Target, a Serendipita indica protein related to kinesin light chain (possibly a single domain of it): MNSLANTLHERGQLEEAEKIRREVLALRLEILGRQHLDTLSAMSSLACTLFDCGQLEEAEKMEQEVLALLLDILGRRHPASIRAMHNRAVTLYTRGQFEDVIQLVRPTMDLQDQILDKDHPDISDLEKLYIGAMSMQSRNCS

Starting design, a 71-residue minibinder: SEAFEKMKKEVKGMSNKELKKADDAFDEAIEEAEESGDEELAEKLLELQPYWPYLVAAQRMKNANNGLDDD

Here is the predicted structure of the unmutated complex.
Amino acid sequence: MNSLANTLHERGQLEEAEKIRREVLALRLEILGRQHLDTLSAMSSLACTLFDCGQLEEAEKMEQEVLALLLDILGRRHPASIRAMHNRAVTLYTRGQFEDVIQLVRPTMDLQDQILDKDHPDISDLEKLYIGAMSMQSRNCS
Amino acid sequence: SEAFEKMKKEVKGMSNKELKKADDAFDEAIEEAEESGDEELAEKLLELQPYWPYLVAAQRMKNANNGLDDD
């Protein structure tokens, strides 16, 4: 009973967070436009809330758009692009799309010597997800 | 699995500092098992390796947004 009550409580908080984040995104789209970094940050925050709510398809679509624009504006090595890649990789991993994780992350792993901070948690997470995705494909390829 | 659900409960709610420490400890455990030749422990840790990074990364993703939700 207690775990069910805790789950319902957490879902109530997430629904309110989603509502607020949709309002923030709508305002930033109106004021700053779609390609502004603060608008993209709001899109990322909403995607994270959608992920926590279990709405993985919508989260992935938003993460794909955010990452595409950040790669275009800031490039693959920028910390904001790395964070967006991290979050998209987590969502793909959760959905069991391990080949997509590998294809997403491999170019960044190939730039290993040029990454500014190898100890950065987002870089470390990406490396481990990359290795984990390859392992999961190996275990499940039959 | 039962081990996966245990890890999931342990990671849930960890701060970014706690996640870093736990992730480093996992890496060190693998290195130590390999260096000591403890093949049973090394195999056990490698079996968990595809699951552990996901739990850590997912919690870090949540932590990045929790301050906005709690404010």

The site lies across several target helices. Its nonpolar and aromatic residues include Phe51, Val90, Tyr93 and Met136, and its charged residues include Asp52, Asp125, Lys128 and Arg139. The binder faces this surface mainly with its third helix, with further contacts from helix 2 and the loop after helix 3. All structures and binding outcomes described here are computed, and none is measured.

## Trial 1: Lys12→Arg

Lys12→Arg leaves predicted binding about the same. In this binder loop, lysine only grazes the target's Glu10, and arginine makes no lasting contact. Elsewhere, binder Ala58 comes to rest against target Phe51 and binder Asn65 gains a hydrogen bond to the backbone of target Ser45, without evident benefit. The starting design remains the running best.

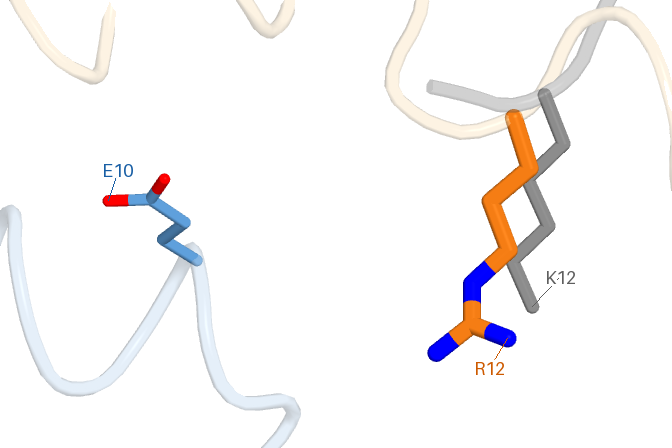
Lys12→Arg near target Glu10, with the old side chain in gray, the new one in orange and target residues in blue. Dashes in these pictures mark polar contacts in a single prediction; some don't hold up in repeat predictions, and the text doesn't count them.

## Trial 2: Tyr54→Asp

Tyr54→Asp comes out far behind in the prediction. The helix 3 tyrosine lies against the target's Tyr93 and Thr94 and hydrogen bonds to Thr94. The variant cannot be placed reliably on the target, so its contacts are unknown. Aspartate may be too short to preserve these interactions while bringing a charge close to a partly nonpolar surface. Tyr54 stays.

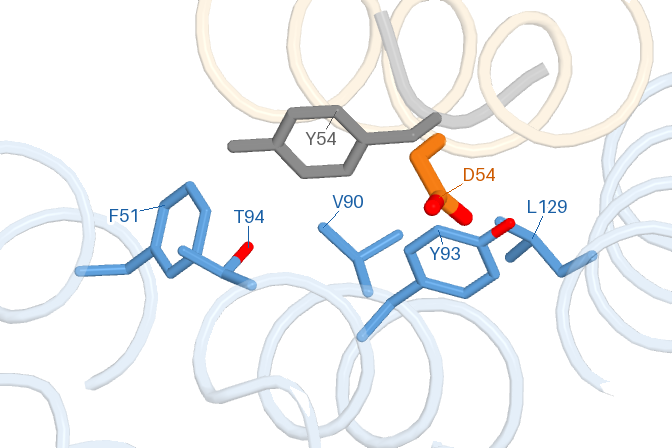
Tyr54→Asp laid onto the earlier design's pose, with target Phe51, Val90, Tyr93, Thr94 and Leu129.

## Trial 3: Arg60→Glu

Arg60→Glu is expected to reduce affinity sharply. From helix 3, the arginine rests against the target's Pro121 and Asp125 and forms a salt bridge with Asp125. No dependable binding geometry emerges for the variant. Reversing the charge probably turns attraction to Asp125 into repulsion, and the edit is dropped.

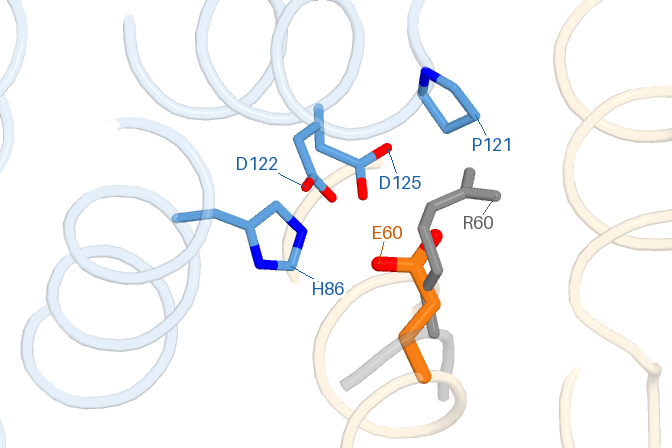
Arg60→Glu laid onto the earlier design's pose, with target His86, Pro121, Asp122 and Asp125.

## Trial 4: Asp69→Gln

With Asp69→Gln, the design scores level with the running best. The aspartate, in the loop after helix 3, forms a salt bridge with the target's Arg21, whereas the neutral glutamine finds no regular partner. The bridge appears to contribute little, as is common for ion pairs on flexible, exposed segments. Asp69 is retained.

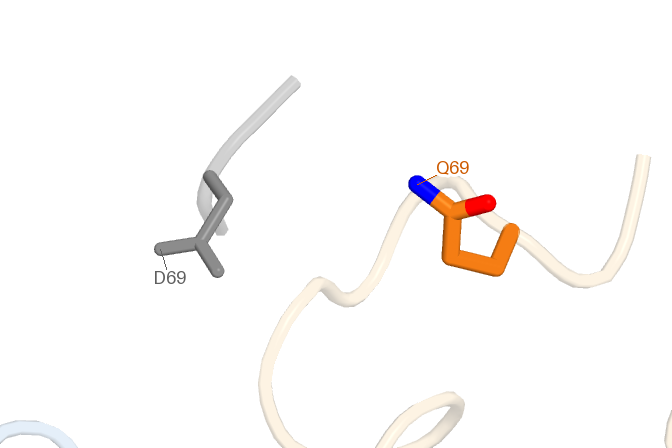
Asp69→Gln with the old binder laid onto the new pose and no target residue close enough to be drawn.

## Trial 5: Gln49→Tyr

Gln49→Tyr is predicted to improve binding. The glutamine on helix 3 only brushes the target's Lys128, Ile131 and Gly132, while the tyrosine settles against Ile131. Its broad ring plausibly covers nonpolar surface that the polar amide leaves exposed. The Tyr49 design becomes the running best.

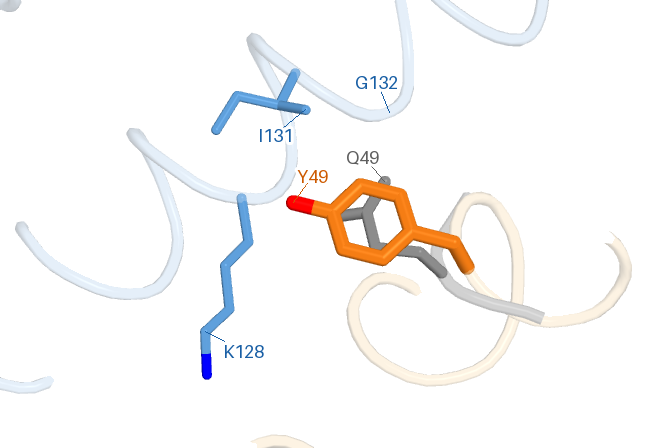
Gln49→Tyr with target Lys128, Ile131 and Gly132.

## Trial 6: Tyr54→Glu

Tyr54→Glu makes no clear difference to predicted binding. Glutamate keeps the tyrosine's contact with the target's Tyr93 and Thr94, including the hydrogen bond to Thr94, and gives up contact with Leu129. Neither an aromatic ring nor a neutral side chain therefore seems essential here. Glutamate is one methylene longer than aspartate, so reach may explain the contrast with trial 2, although the binder now also carries Tyr49. The running best keeps Tyr54.

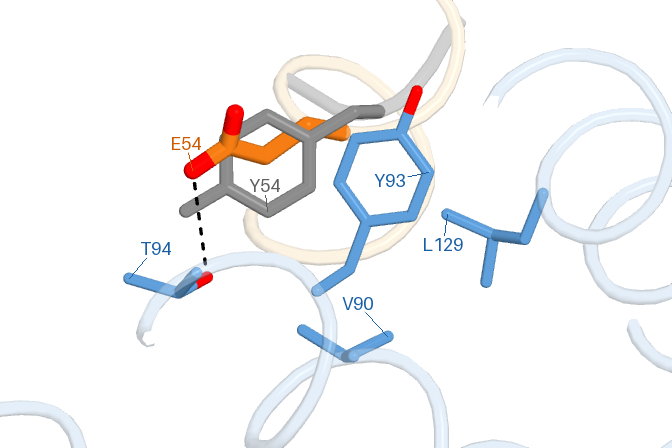
Tyr54→Glu with target Val90, Tyr93, Thr94 and Leu129.

## Trial 7: Met61→Leu

Met61→Leu yields a much poorer predicted binder. The methionine extends from helix 3 into a pocket lined by the target's Cys48, Phe51, Asn87 and Val90. With leucine, the modelled complex is too uncertain to assign contacts. Both residues are hydrophobic and similar in size, which suggests that the pocket favors methionine's slender, flexible shape over a branched one. The edit is not kept.

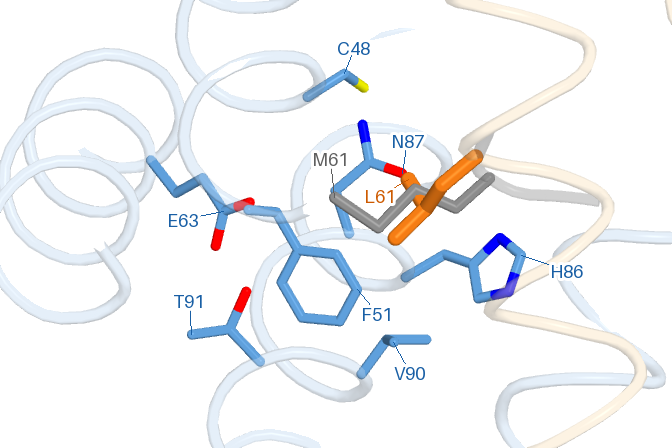
Met61→Leu with target Cys48, Phe51, Glu63, His86, Asn87, Val90 and Thr91.

## Trial 8: Met61→Val

Met61→Val scores far below the running best. Valine still meets the target's Asn87 and Val90 but no longer reaches Cys48 or Phe51. Binder Asp23 also loses its like-charge approach to target Asp125, which does not rescue the design. Taken with the leucine result, this points to a need for a long, unbranched side chain, beyond hydrophobicity alone. Met61 stays.

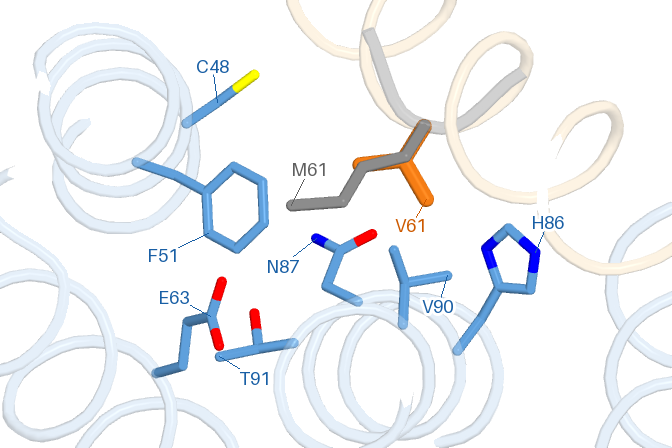
Met61→Val with target Cys48, Phe51, Glu63, His86, Asn87, Val90 and Thr91.

## Trial 9: Ala58→Leu

Ala58→Leu comes out ahead in the prediction. At this helix 3 position, alanine touches only the target's Phe51, whereas leucine spans Phe51 and Val90. The longer side chain probably fills space beside binder Met61 and extends the same nonpolar cluster. The gain comes despite binder Lys62 losing its packing against target Asp52. Leu58 joins Tyr49 in the running best.

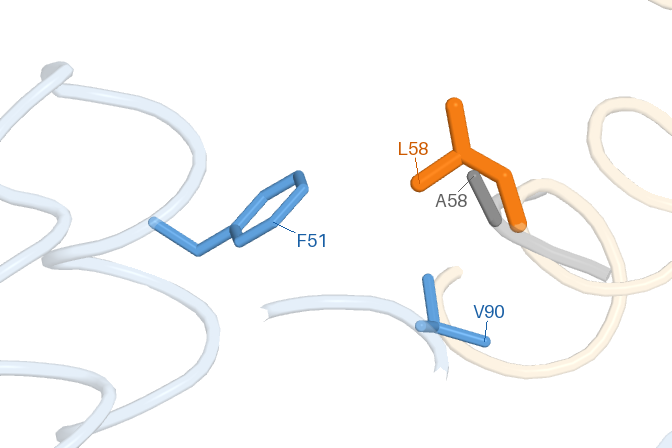
Ala58→Leu with target Phe51 and Val90.

## Trial 10: Pro53→Ala

Pro53→Ala is expected to enhance affinity. Both residues lie against the target's Lys128, so the direct contact does not explain the result. Proline lacks a backbone amide hydrogen and can distort a helix, and alanine may let helix 3 sit more favorably.

Several neighboring contacts do shift. Binder Asp23 gains packing with target Lys128, binder Glu47 a backbone hydrogen bond to target Arg139, and binder Pro50 a contact with target Gly132, while binder Tyr54 loses touch with target Leu129. Ala53 is carried forward with Tyr49 and Leu58.

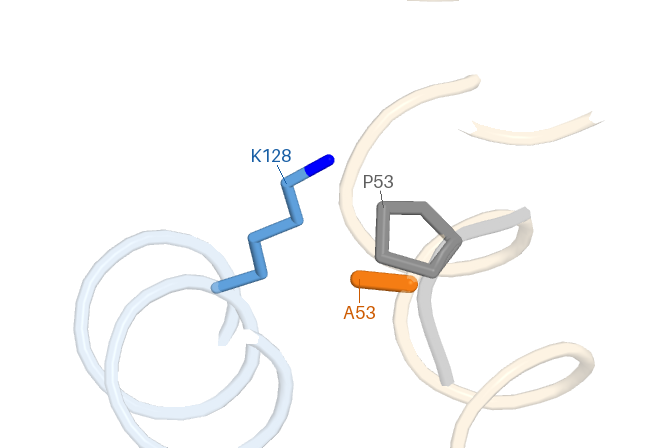
Pro53→Ala with target Lys128.

## Trial 11: Lys62→Leu

Predicted binding holds steady with Lys62→Leu. In the running best, this helix 3 lysine forms a salt bridge with the target's Asp52. Leucine cannot form that bridge and makes only glancing contact with Cys48 and Asp52. The ion pair thus appears dispensable, and a nonpolar replacement offers no advantage. Lys62 remains.

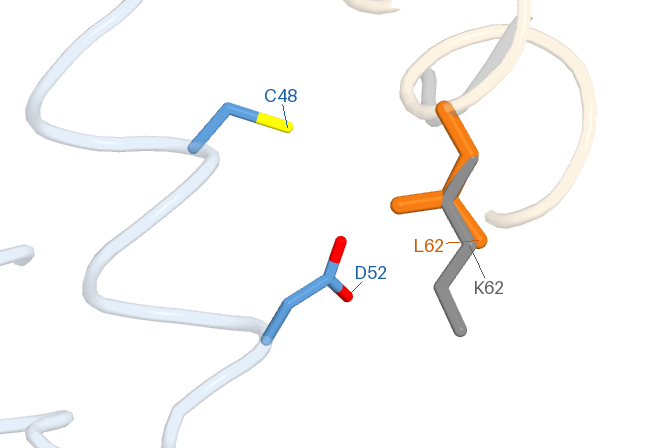
Lys62→Leu with target Cys48 and Asp52.

## Trial 12: Lys62→Gln

Lys62→Gln comes out neither ahead nor behind in the prediction. Glutamine replaces the salt bridge to the target's Asp52 with a neutral hydrogen bond. Charged, polar and nonpolar side chains all fare alike at this position, suggesting that it contributes little. The running best is unchanged.

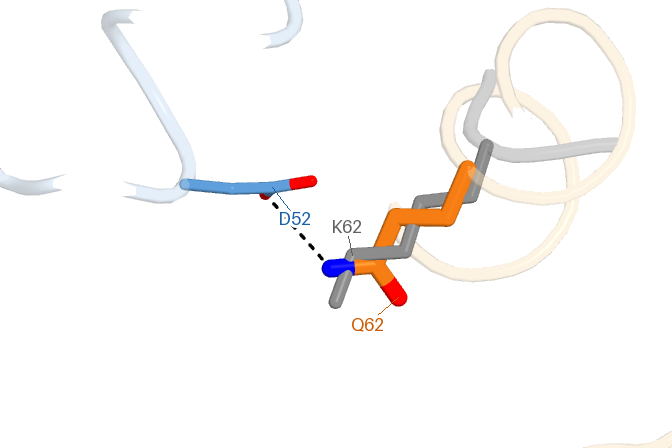
Lys62→Gln with target Asp52.

## Trial 13: Arg60→Glu

Arg60→Glu, now on the design carrying Tyr49, Ala53 and Leu58, is predicted to impair binding. The arginine's packing against the target's Pro121 and Asp125 disappears along with the salt bridge, and the glutamate sits close to the like-charged Asp125. The similar approach of binder Asp23 to that residue is lost. The penalty is smaller than in trial 3, perhaps because the other contacts now hold the binder in place, but both trials support a positive charge here. Arg60 is kept.

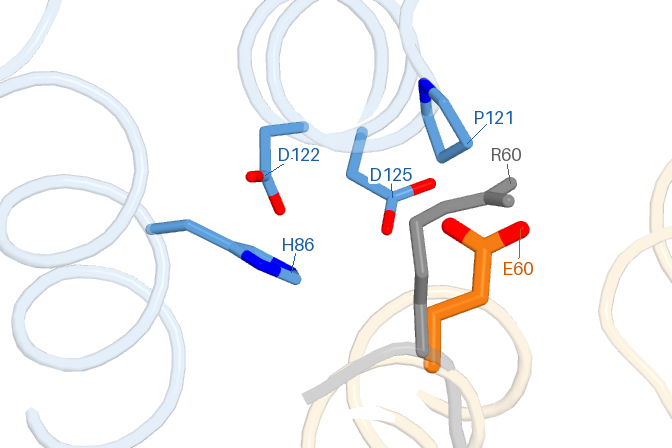
Arg60→Glu with target His86, Pro121, Asp122 and Asp125.

## Trial 14: Ala57→Asn

Ala57→Asn is expected to reduce affinity greatly. The alanine's methyl group, on helix 3, fits against the target's Asp125 and Leu129. The variant has no trustworthy modelled position on the target, so the cause is an inference. Asparagine may crowd a tight space or bury a polar amide without suitable partners, and it is also less favorable in a helix. Ala57 stays.

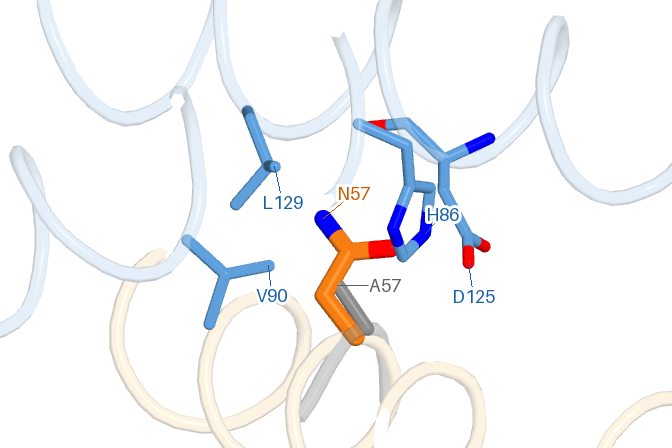
Ala57→Asn laid onto the earlier design's pose, with target His86, Val90, Asp125 and Leu129.

## Trial 15: Val56→Glu

Val56→Glu scores below the running best. The helix 3 valine only skims the target's Asp125. Glutamate gains a salt bridge to the target's Lys128 but also brings its negative charge near Asp125. Elsewhere, binder Lys62 loses its bridge to target Asp52, and binder Asp23 is no longer close to target Asp125.

Because the Lys62 bridge appears dispensable in trials 11 and 12, repulsion between the new glutamate and Asp125 is the likelier cause. A new salt bridge need not help when a like charge lies beside its partner. The edit is dropped.

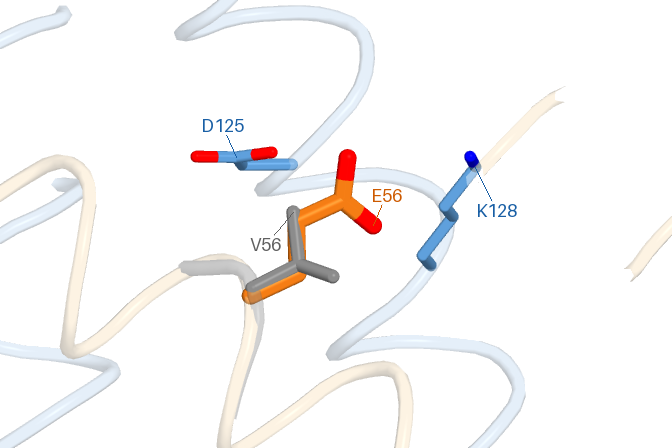
Val56→Glu with target Asp125 and Lys128.

## Trial 16: Leu46→Ile

Leu46→Ile is an equally good predicted binder, or nearly so. Either side chain on helix 3 makes only marginal contact with the target's Arg139, so the change in branching probably has little to act on. The bridge between binder Lys62 and target Asp52 is lost here too, without apparent cost. Leu46 is retained.

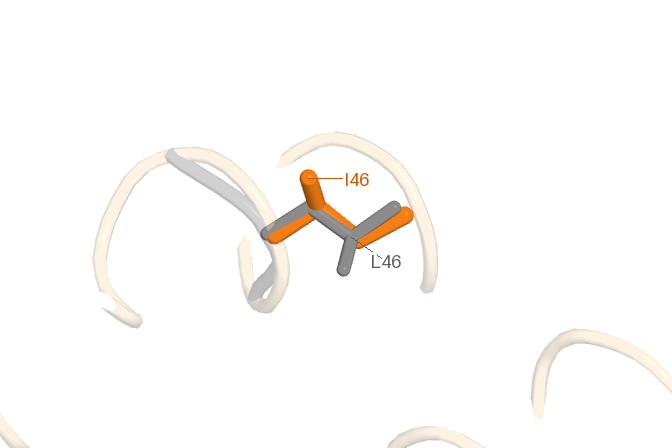
Leu46→Ile, with no target residue close enough to be drawn.

## Trial 17: Leu58→Glu

Leu58→Glu leaves expected affinity essentially unchanged. Like leucine, glutamate lies against the target's Phe51 and Val90. Its methylene groups may supply the packing while the carboxylate stays exposed to water. This refines the reading of trial 9: reaching further than alanine seems to matter more than being wholly hydrophobic. The running best keeps Leu58.

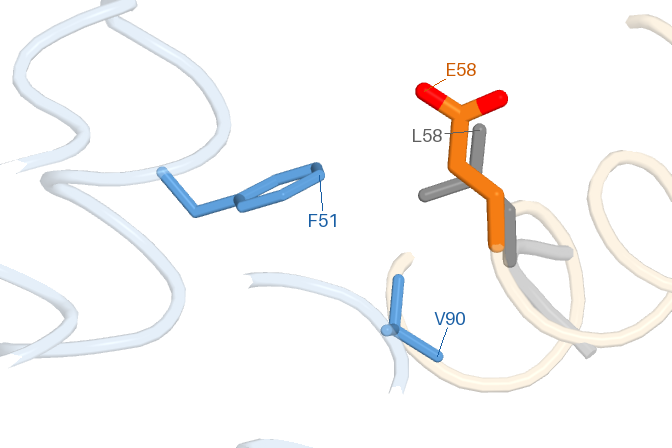
Leu58→Glu with target Phe51 and Val90.

## Trial 18: Tyr49→Ile

Tyr49→Ile comes out behind in the prediction. In the running best, the tyrosine lies against both Lys128 and Ile131 of the target, whereas isoleucine holds no consistent contact. A hydrophobic side chain alone is apparently insufficient. Since the original glutamine also fares worse, the reach and flat surface of the ring are the likely advantage. Tyr49 stays.

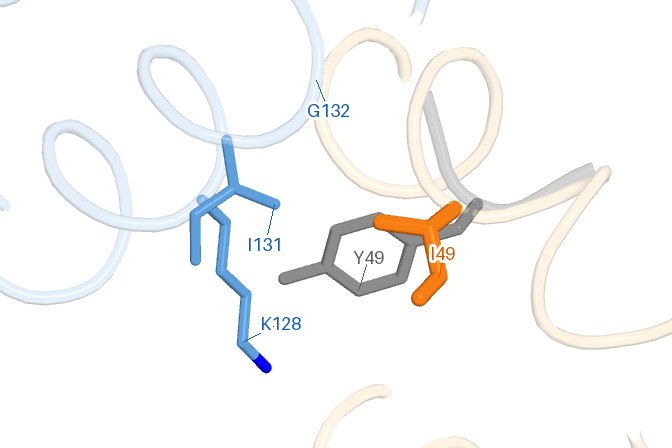
Tyr49→Ile with target Lys128, Ile131 and Gly132.

## The best design

The best design overall comes from trial 10 and carries Gln49→Tyr, Pro53→Ala and Ala58→Leu, all on helix 3. It is a far better predicted binder than the starting design, and its interface is modelled with confidence.

Final sequence: SEAFEKMKKEVKGMSNKELKKADDAFDEAIEEAEESGDEELAEKLLELYPYWAYLVALQRMKNANNGLDDD

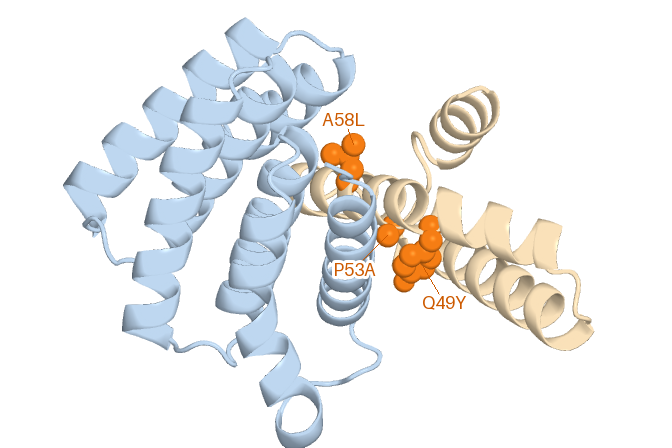
The whole final complex, with the target in pale blue, the binder in pale orange and the side chains that differ from the start as orange spheres.

## What the target wants from a binder

The predictions favor a helix with closely fitted side chains along the face that meets the target. Binder position 61 prefers long, unbranched methionine in the pocket at target Phe51, Asn87 and Val90. Position 60 prefers a positive charge, supplied by arginine, opposite target Asp125. Small alanine suits position 57, against target Asp125 and Leu129, and it is favored over proline at position 53.

Other positions appear to reward reach. Tyrosine at binder position 49 covers target Lys128 and Ile131. Tyrosine or glutamate at 54 reaches target Tyr93 and Thr94, and leucine or glutamate at 58 spans target Phe51 and Val90. Binder positions 12, 46, 62 and 69 tolerate the substitutions tried. The modelled interface also includes salt bridges from binder Asp23 and Asp27 to target Lys128, and contacts from binder Pro50 and Tyr51 to target Met136, but no edit tests these positions.

The predictions argue against branched replacements at binder position 61, asparagine at 57, short aspartate at 54 and isoleucine at 49. They also disfavor negative charge at 56 or 60, where it faces the target's Asp125.